Target, vacuolar protein sorting-associated protein 35: MYLFFRSQWHLNEASRALDCLKKAGRVAQQCMDGGVQAQLLAELLGRYALLRERGNEALTTNLIDAVIQKIREELANLDQSEEVEQITKHFHNTLQHLKNRMECPDPEGLGYEGLNLA

Starting nanobody, numbered sequentially along its chain: DVQLVESGGGLVQAGGSLGLSCAASGTTFLNLKSGWYRQAPGKQREMVATSFEGGVTRYADSAKGRFTISRDNAKNTVYLQMNSLKPEDTAVYYCNYALLGPDFLVEDYWGQGTQVTVSS

Predicted complex (target, then binder):
């Protein structure tokens, strides 16, 4: 979804749509429940990992580290619930995937060296 | 229109101290992670110190005990206090922000760099 908007940035209509999303996104971030934010960030983490593993060098370990840490902070501040448990499980499964890739790196692919996955 | 401007670099004698700052303008985006990196001639850029929104900090082994990263959210500014400087700290220092935009993408922004030179 976001990649569609970025690929359309050369179009005048796409630029206006992005400006509207940026304004709406700032308001949503200010009002967003921490569980919803953690869920969306966990989905972003998975997408960044996929794109990086497919060769996208712009998805750096620095960005991935920032997303991981934000998810940790959001989850740490939330009361336990069935929804939070599911988000936490998804997040930890993604971290385990990254750990597996660090331990068994693809010699031809981008890796995750330097990440703090504890 | 995000711009990061480093300042505070210069020439200092070994054993001295220097404070760097990095002010961000043109953004209301959430600063998830900020950091200072350095690059000496002929070397790869290396992390020096990073600070996360929640207060966690990390330091390269070469910086531990001598450098302190801090932030002032009211000024949208990140600082690096460098003490007990050594000639091997000579490098161009770059600040970096990882910002969470309203589109829920996290993107890197880099400053132009500020030269730090430590004479023996």
């Amino acid at each position: 979804m976001y990649l569609f908007f970025r690929s359309q940035w050369h179009l005048n209509e796409a630029s206006r749509a992005l400006d509207c999303l940026k304004k709406a996104g700032r308001v949503a971030q200010q009002c967003m429940d921490g569980g919803v934010q953690a869920q969306l960030l966990a989905e972003l983490l998975g997408r960044y990992a996929l794109l990086r593993e497919r060769g996208n060098e712009a998805l750096t370990t620095n960005l991935i580290d920032a997303v991981i840490q934000k998810i940790r902070e959001e989850l740490a501040n939330l009361d336990q619930s069935e929804e939070v448990e599911q988000i936490t499980k998804h997040f930890h499964n993604t971290l385990q995937h990254l750990k597996n890739r660090m331990e068994c790196p693809d010699p031809e692919g981008l890796g995750y060296e330097g990440l703090n996955l504890a | 229109d995000v711009q990061l401007v480093e300042s505070g670099g210069g020439l200092v004698q070994a054993g001295g101290s220097l404070g760097l700052s990095c002010a961000a303008s043109g953004t209301t985006f959430l600063n998830l992670k900020s950091g200072w990196y350095r690059q000496a001639p002929g070397k790869q850029r290396e992390m020096v110190a990073t600070s996360f929104e929640g207060g966690v900090t990390r330091y390269a082994d070469s910086a531990k005990g001598r450098f302190t990263i801090s932030r002032d959210n009211a000024k949208n500014t990140v600082y690096l206090q460098m003490n007990s400087l050594k000639p091997e700290d000579t490098a161009v220092y770059y600040c970096n922000y990882a910002l969470l935009g309203p589109d829920f993408l996290v993107e890197d922004y880099w400053g132009q760099g500020t030269q730090v030179t430590v004479s023996s």

All structures and outcomes here are computed, and none has been checked by experiment.

## Step 1: positions 104 and 107

Swapping in p.Phe104Leu and p.Glu107Trp makes predicted binding much weaker than for the starting design, which remains the reference. In CDR3, Phe104 lies against target Gln29, Met32, Gln37 and Leu40, while Glu107 only grazes the target. The variant has no reliable pose. Leucine may underfill the ring's place, or tryptophan may be too bulky.

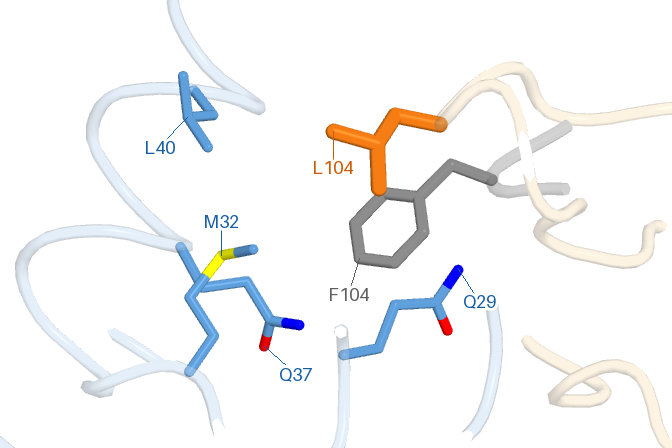
The p.Phe104Leu swap near Gln29, Met32, Gln37 and Leu40, with the old side chain gray, the new one orange and target residues blue. Throughout, dashed lines are the polar contacts of just the one model drawn; the discussion ignores those that don't recur across predictions.

## Step 2: positions 33 and 104

The pair p.Lys33Gln and p.Phe104Leu is predicted to be strongly deleterious and is dropped. CDR1's Lys33 forms a salt bridge with target Asp65 and a hydrogen bond with Asn62. Neutral glutamine cannot keep the bridge, and the aromatic ring at 104 goes too. Either loss could explain why no convincing complex emerges.

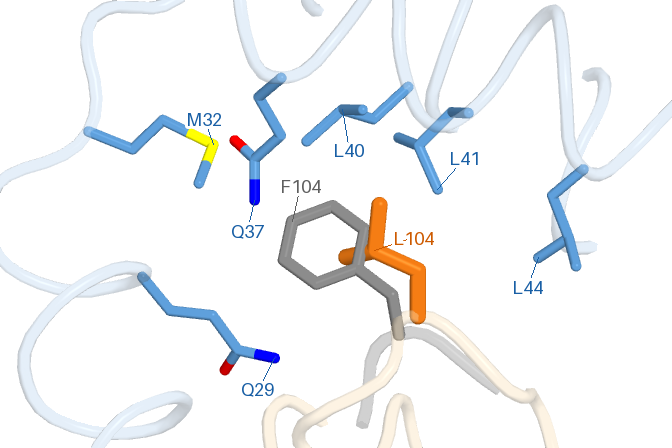
The p.Phe104Leu swap, laid onto the reference pose, near target Gln29, Met32, Gln37 and Leu40.

## Step 3: positions 96 and 101

With p.Asn96Thr and p.Gly101Met, the nanobody is predicted to bind far more weakly. In the reference CDR3, Asn96 hydrogen-bonds to target Asn62, and the Gly101 backbone to Gln29. Threonine may not reach its partner, and methionine could crowd the loop, but the pose is too uncertain to tell. Neither is kept.

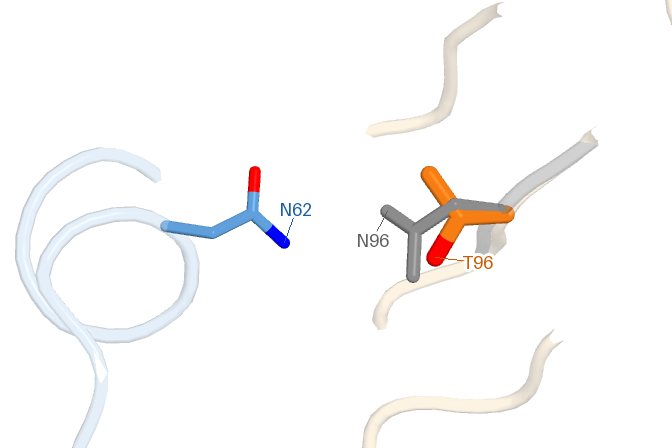
The p.Asn96Thr swap, overlaid on the reference pose, beside target Asn62.

## Step 4: positions 30 and 105

Predicted binding is much weaker after p.Leu30Tyr and p.Leu105Glu, so the reference stands. Leu30 in CDR1 only brushes target Lys70, whereas Leu105 in CDR3 rests against Tyr2 and Tyr48. A carboxylate could be costly among those rings, though without a settled pose the larger residue at 30 is also suspect.

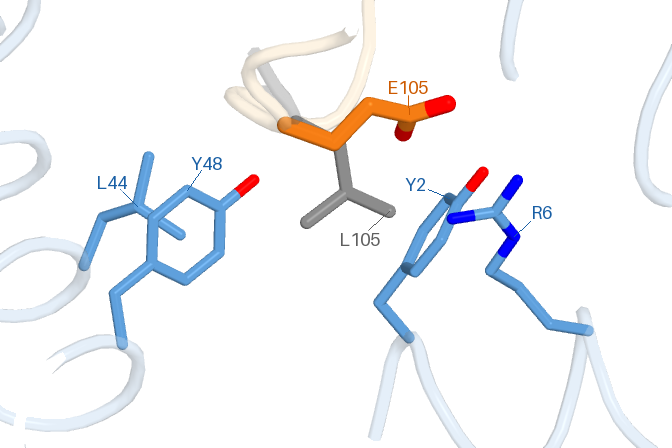
The p.Leu105Glu swap, placed on the reference pose, near target Tyr2, Arg6, Leu44 and Tyr48.

## Step 5: positions 52 and 104

Together, p.Phe52Asn and p.Phe104His are predicted to be highly deleterious and are discarded. CDR2's Phe52 lies along target Asp65 and Gln69, and Phe104 covers the patch around Met32 and Leu40. Both replacements are smaller and more polar, so lost packing may be why the variant cannot be placed with confidence.

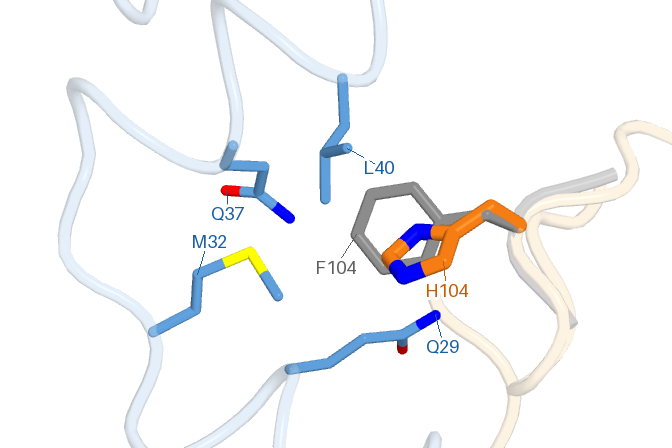
The p.Phe104His swap, laid onto the reference pose, near target Gln29, Met32, Gln37 and Leu40.

## Step 6: positions 53 and 58

The CDR2 swaps p.Glu53Asp and p.Arg58Ala give weaker predicted binding and are not kept. Like glutamate, Asp53 bridges to target Lys70 while sitting near the like-charged Glu73. Ala58 gives up arginine's salt bridge with Asp65 and has no lasting contact. The pose shifts, and binder Pro102 loses its packing against target Gly25. The two swaps' shares cannot be separated.

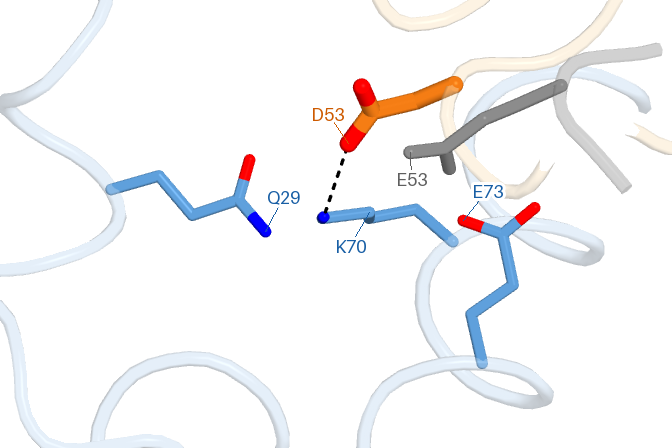
The p.Glu53Asp swap with target Gln29, Lys70 and Glu73.

## Step 7: positions 52 and 103

Combining p.Phe52Tyr and p.Asp103Ser is predicted to be neutral, leaving the reference unchanged. Tyr52 preserves the ring's packing and adds a hydrogen bond to target Asp65. However, Ser103 in CDR3 loses aspartate's hydrogen bond and packing with target Tyr2, and binder Arg58 no longer bridges to Asp65. Gains and losses may cancel.

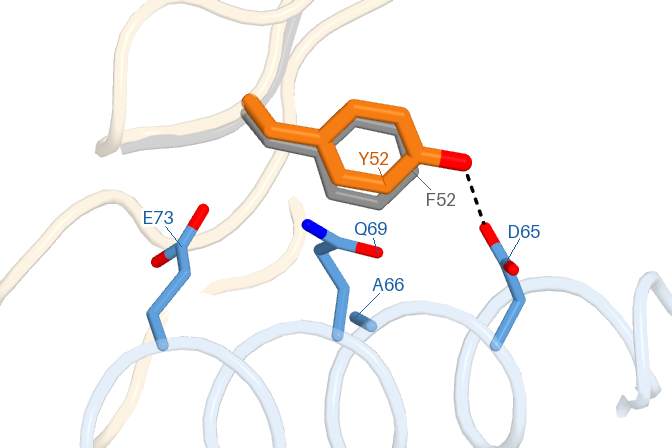
The p.Phe52Tyr swap with target Asp65, Ala66, Gln69 and Glu73.

## Step 8: position 58

On its own, p.Arg58Asn is predicted to be beneficial, and this variant becomes the reference. Arginine pairs with target Asp65 but also sits near the positive Arg72. Asn58 makes no persistent contact, and binder Thr28 gains packing against target Arg26. Relieving the repulsion may outweigh losing the bridge, which suggests that this loss alone does not explain step 6.

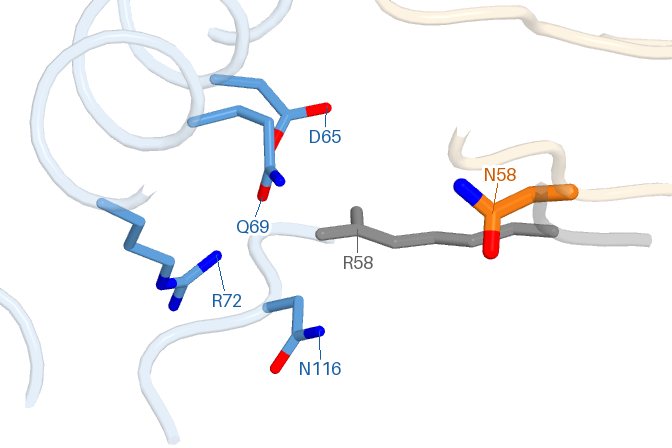
The p.Arg58Asn swap with target Asp65, Gln69 and Arg72.

## Step 9: positions 98 and 105

A variant carrying p.Ala98Arg and p.Leu105Met is predicted to bind much more weakly and is set aside. In the reference CDR3, Ala98 lightly touches target Asn62, Leu63 and Ala66, and Leu105 now only skims Leu44 and Tyr48. No dependable pose results. Methionine is a mild change, so a long, charged arginine in a partly nonpolar spot seems the likelier cause.

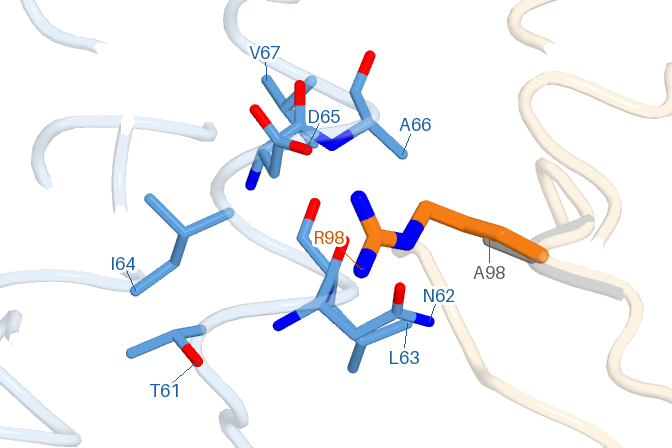
The p.Ala98Arg swap, overlaid on the reference pose, near target Asn62, Leu63 and Ala66.

## Step 10: positions 52 and 105

The swaps p.Phe52Leu and p.Leu105Arg leave predicted binding far weaker, and the reference holds. One removes the ring lying along target Asp65 and Gln69, and the other brings a charge toward Leu44 and Tyr48. The placement is too doubtful to show new contacts.

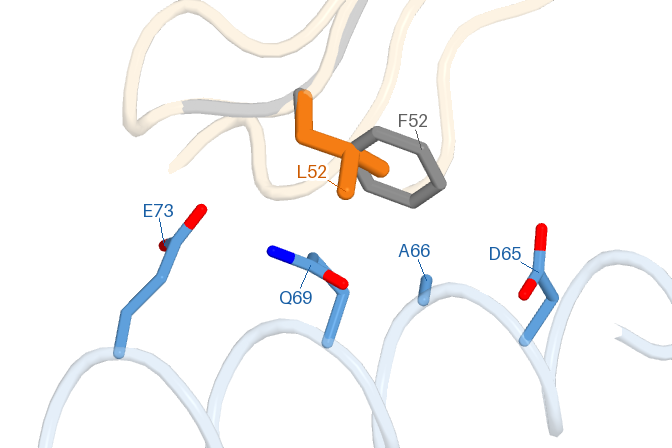
The p.Phe52Leu swap, laid onto the reference pose, near target Asp65, Ala66, Gln69 and Glu73.

## Step 11: position 52

Alone, p.Phe52Leu is predicted to be strongly deleterious and is dropped, again with no reliable pose. Leucine is still hydrophobic, so the surface at target Asp65 and Gln69 probably needs a broad, flat ring. This swap could account for step 10 by itself, leaving arginine at 105 unjudged.

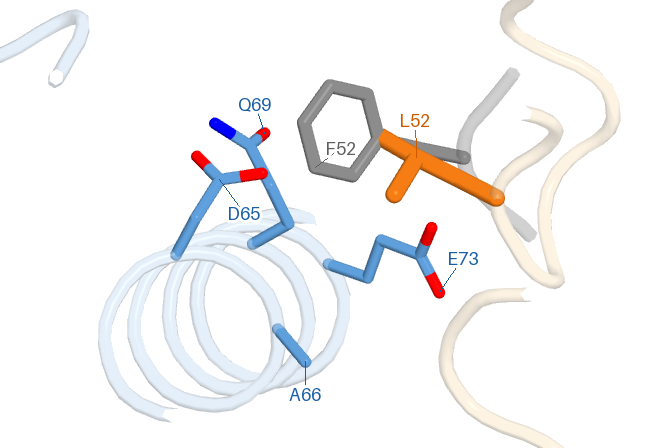
The p.Phe52Leu swap with target Asp65, Ala66, Gln69 and Glu73.

## Step 12: positions 100 and 103

Predicted binding becomes much weaker with p.Leu100Pro and p.Asp103Ala, and neither carries forward. In this reference, Leu100 only brushes target Gln29, Gln37 and Leu41, and Asp103 has no regular partner. Such sparse contacts do not explain the loss of a defined pose, though proline might distort CDR3.

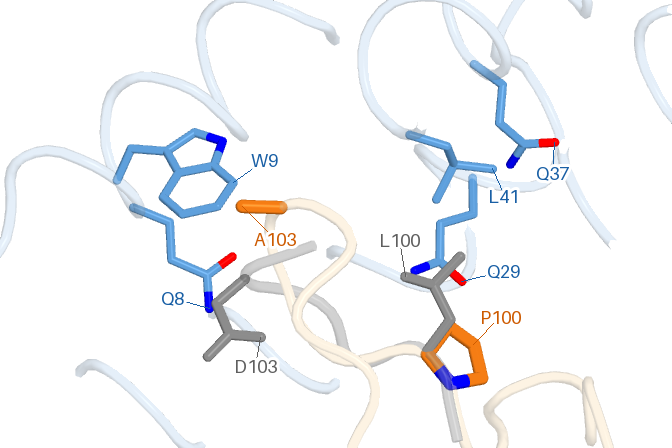
The p.Leu100Pro and p.Asp103Ala swaps, placed on the reference pose, with target Gln8, Trp9, Gln29, Gln37 and Leu41.

## Step 13: positions 52 and 105

With p.Phe52Tyr and p.Leu105Gln, the design is predicted to bind more tightly and becomes the reference. Tyr52 keeps the packing against target Asp65 and Gln69 and hydrogen-bonds to Asp65. Gln105 replaces leucine's glancing contact with a hydrogen bond to target Tyr48. Both offer uncharged polar groups to nearby partners, but neither is tested alone.

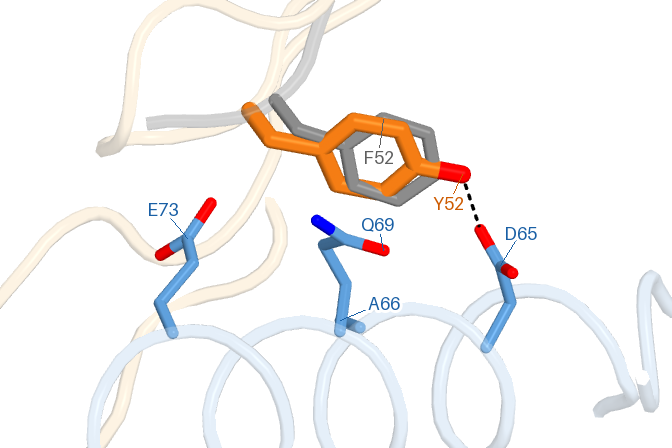
The p.Phe52Tyr swap beside target Asp65, Ala66, Gln69 and Glu73.

## Step 14: positions 96 and 100

Introducing p.Asn96Ser and p.Leu100Gly is predicted to be highly deleterious, so the reference stays. The shorter Ser96 loses the hydrogen bond to target Asn62. Leu100 rests against target Gln29 in this reference, a contact that glycine nearly abolishes. Glycine may also loosen CDR3.

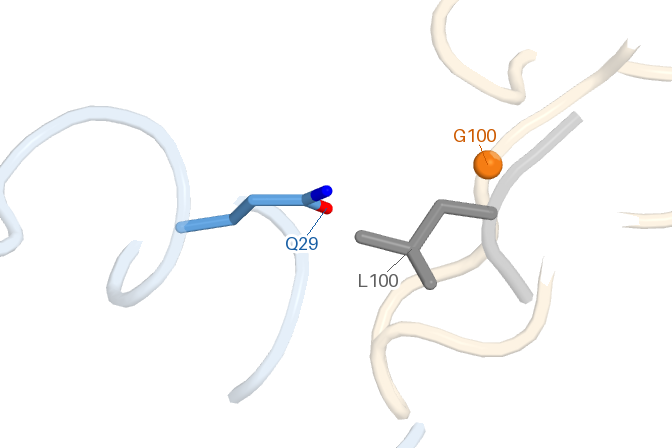
The p.Leu100Gly swap next to target Gln29.

## Step 15: positions 98 and 101

Predicted binding is stronger with p.Ala98Leu and p.Gly101Ser, giving a new reference. Leu98 fits against target Asn62, Leu63 and Ala66, which alanine hardly reaches. Ser101, like glycine here, just grazes Gln29. Binder Val106 trades packing with target Val67 for Tyr48, Lys33 loses its packing against Asn62, and Asp108 loses its hydrogen bond to Thr60. Better filling at 98 plausibly drives the gain, although it is not isolated.

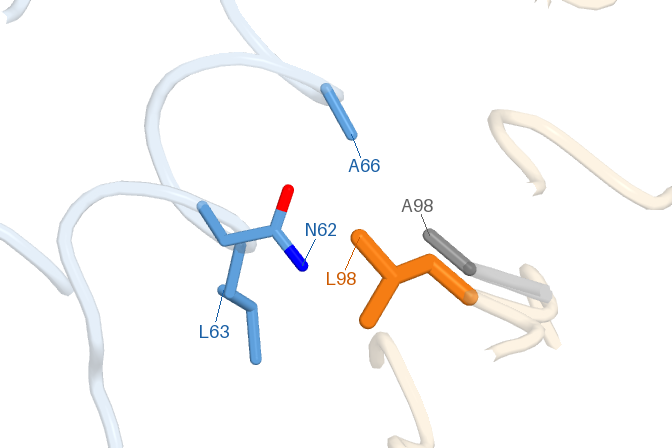
The p.Ala98Leu swap with target Asn62, Leu63 and Ala66.

## Step 16: position 33

After p.Lys33Glu, the nanobody is predicted to bind far more weakly, and the swap is not kept. Lysine's salt bridge to target Asp65, hydrogen bond to Asn62 and packing against Ala66 all disappear. The binder adopts a different pose, with Glu33 faintly touching target Leu18. Repulsion from Asp65 probably disfavors the original placement.

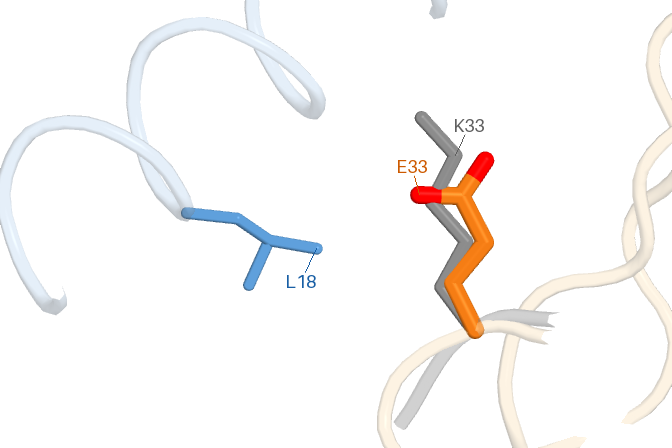
The p.Lys33Glu swap near target Leu18, with the old binder laid onto the new pose.

## The final design and what the target wants

The best design comes from step 15 and carries p.Phe52Tyr, p.Arg58Asn, p.Ala98Leu, p.Gly101Ser and p.Leu105Gln. Its predicted binding is much stronger than the start's, and its interface is modelled with confidence.

Final sequence: DVQLVESGGGLVQAGGSLGLSCAASGTTFLNLKSGWYRQAPGKQREMVATSYEGGVTNYADSAKGRFTISRDNAKNTVYLQMNSLKPEDTAVYYCNYLLLSPDFQVEDYWGQGTQVTVSS

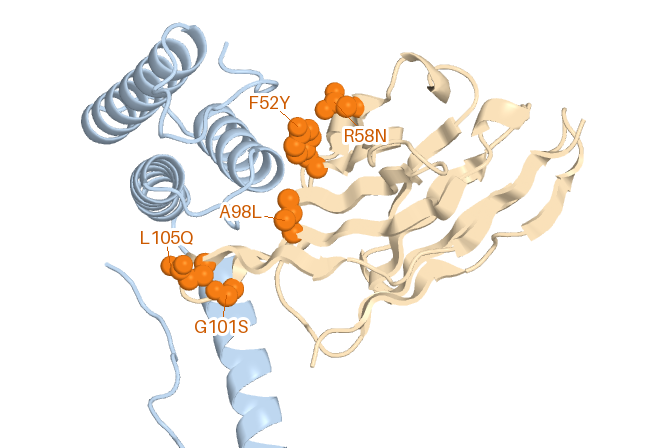
The final complex, with the target pale blue, the binder pale orange and side chains that differ from the start as orange spheres.

Along the target helix bearing Asn62 and Asp65, the predictions favor a positive residue at binder position 33 and an aromatic ring at 52, where tyrosine can also hydrogen-bond. They favor Asn96 reaching target Asn62, leucine at 98 against Leu63 and Ala66, and a neutral asparagine at 58 near Arg72. Binder Glu53 retains its bridge to Lys70.

Further along CDR3, the favored design sets Leu100 against target Leu41, Phe104 against Met32, Gln37, Leu40 and Leu41, and Gln105 within hydrogen-bonding reach of Tyr48.

The clearest things to avoid are a negative charge at 33 and leucine in place of the ring at 52. On the weaker evidence of paired swaps, the predictions also disfavor shrinking 96 or 104, proline or glycine at 100, arginine at 98 and glutamate at 105.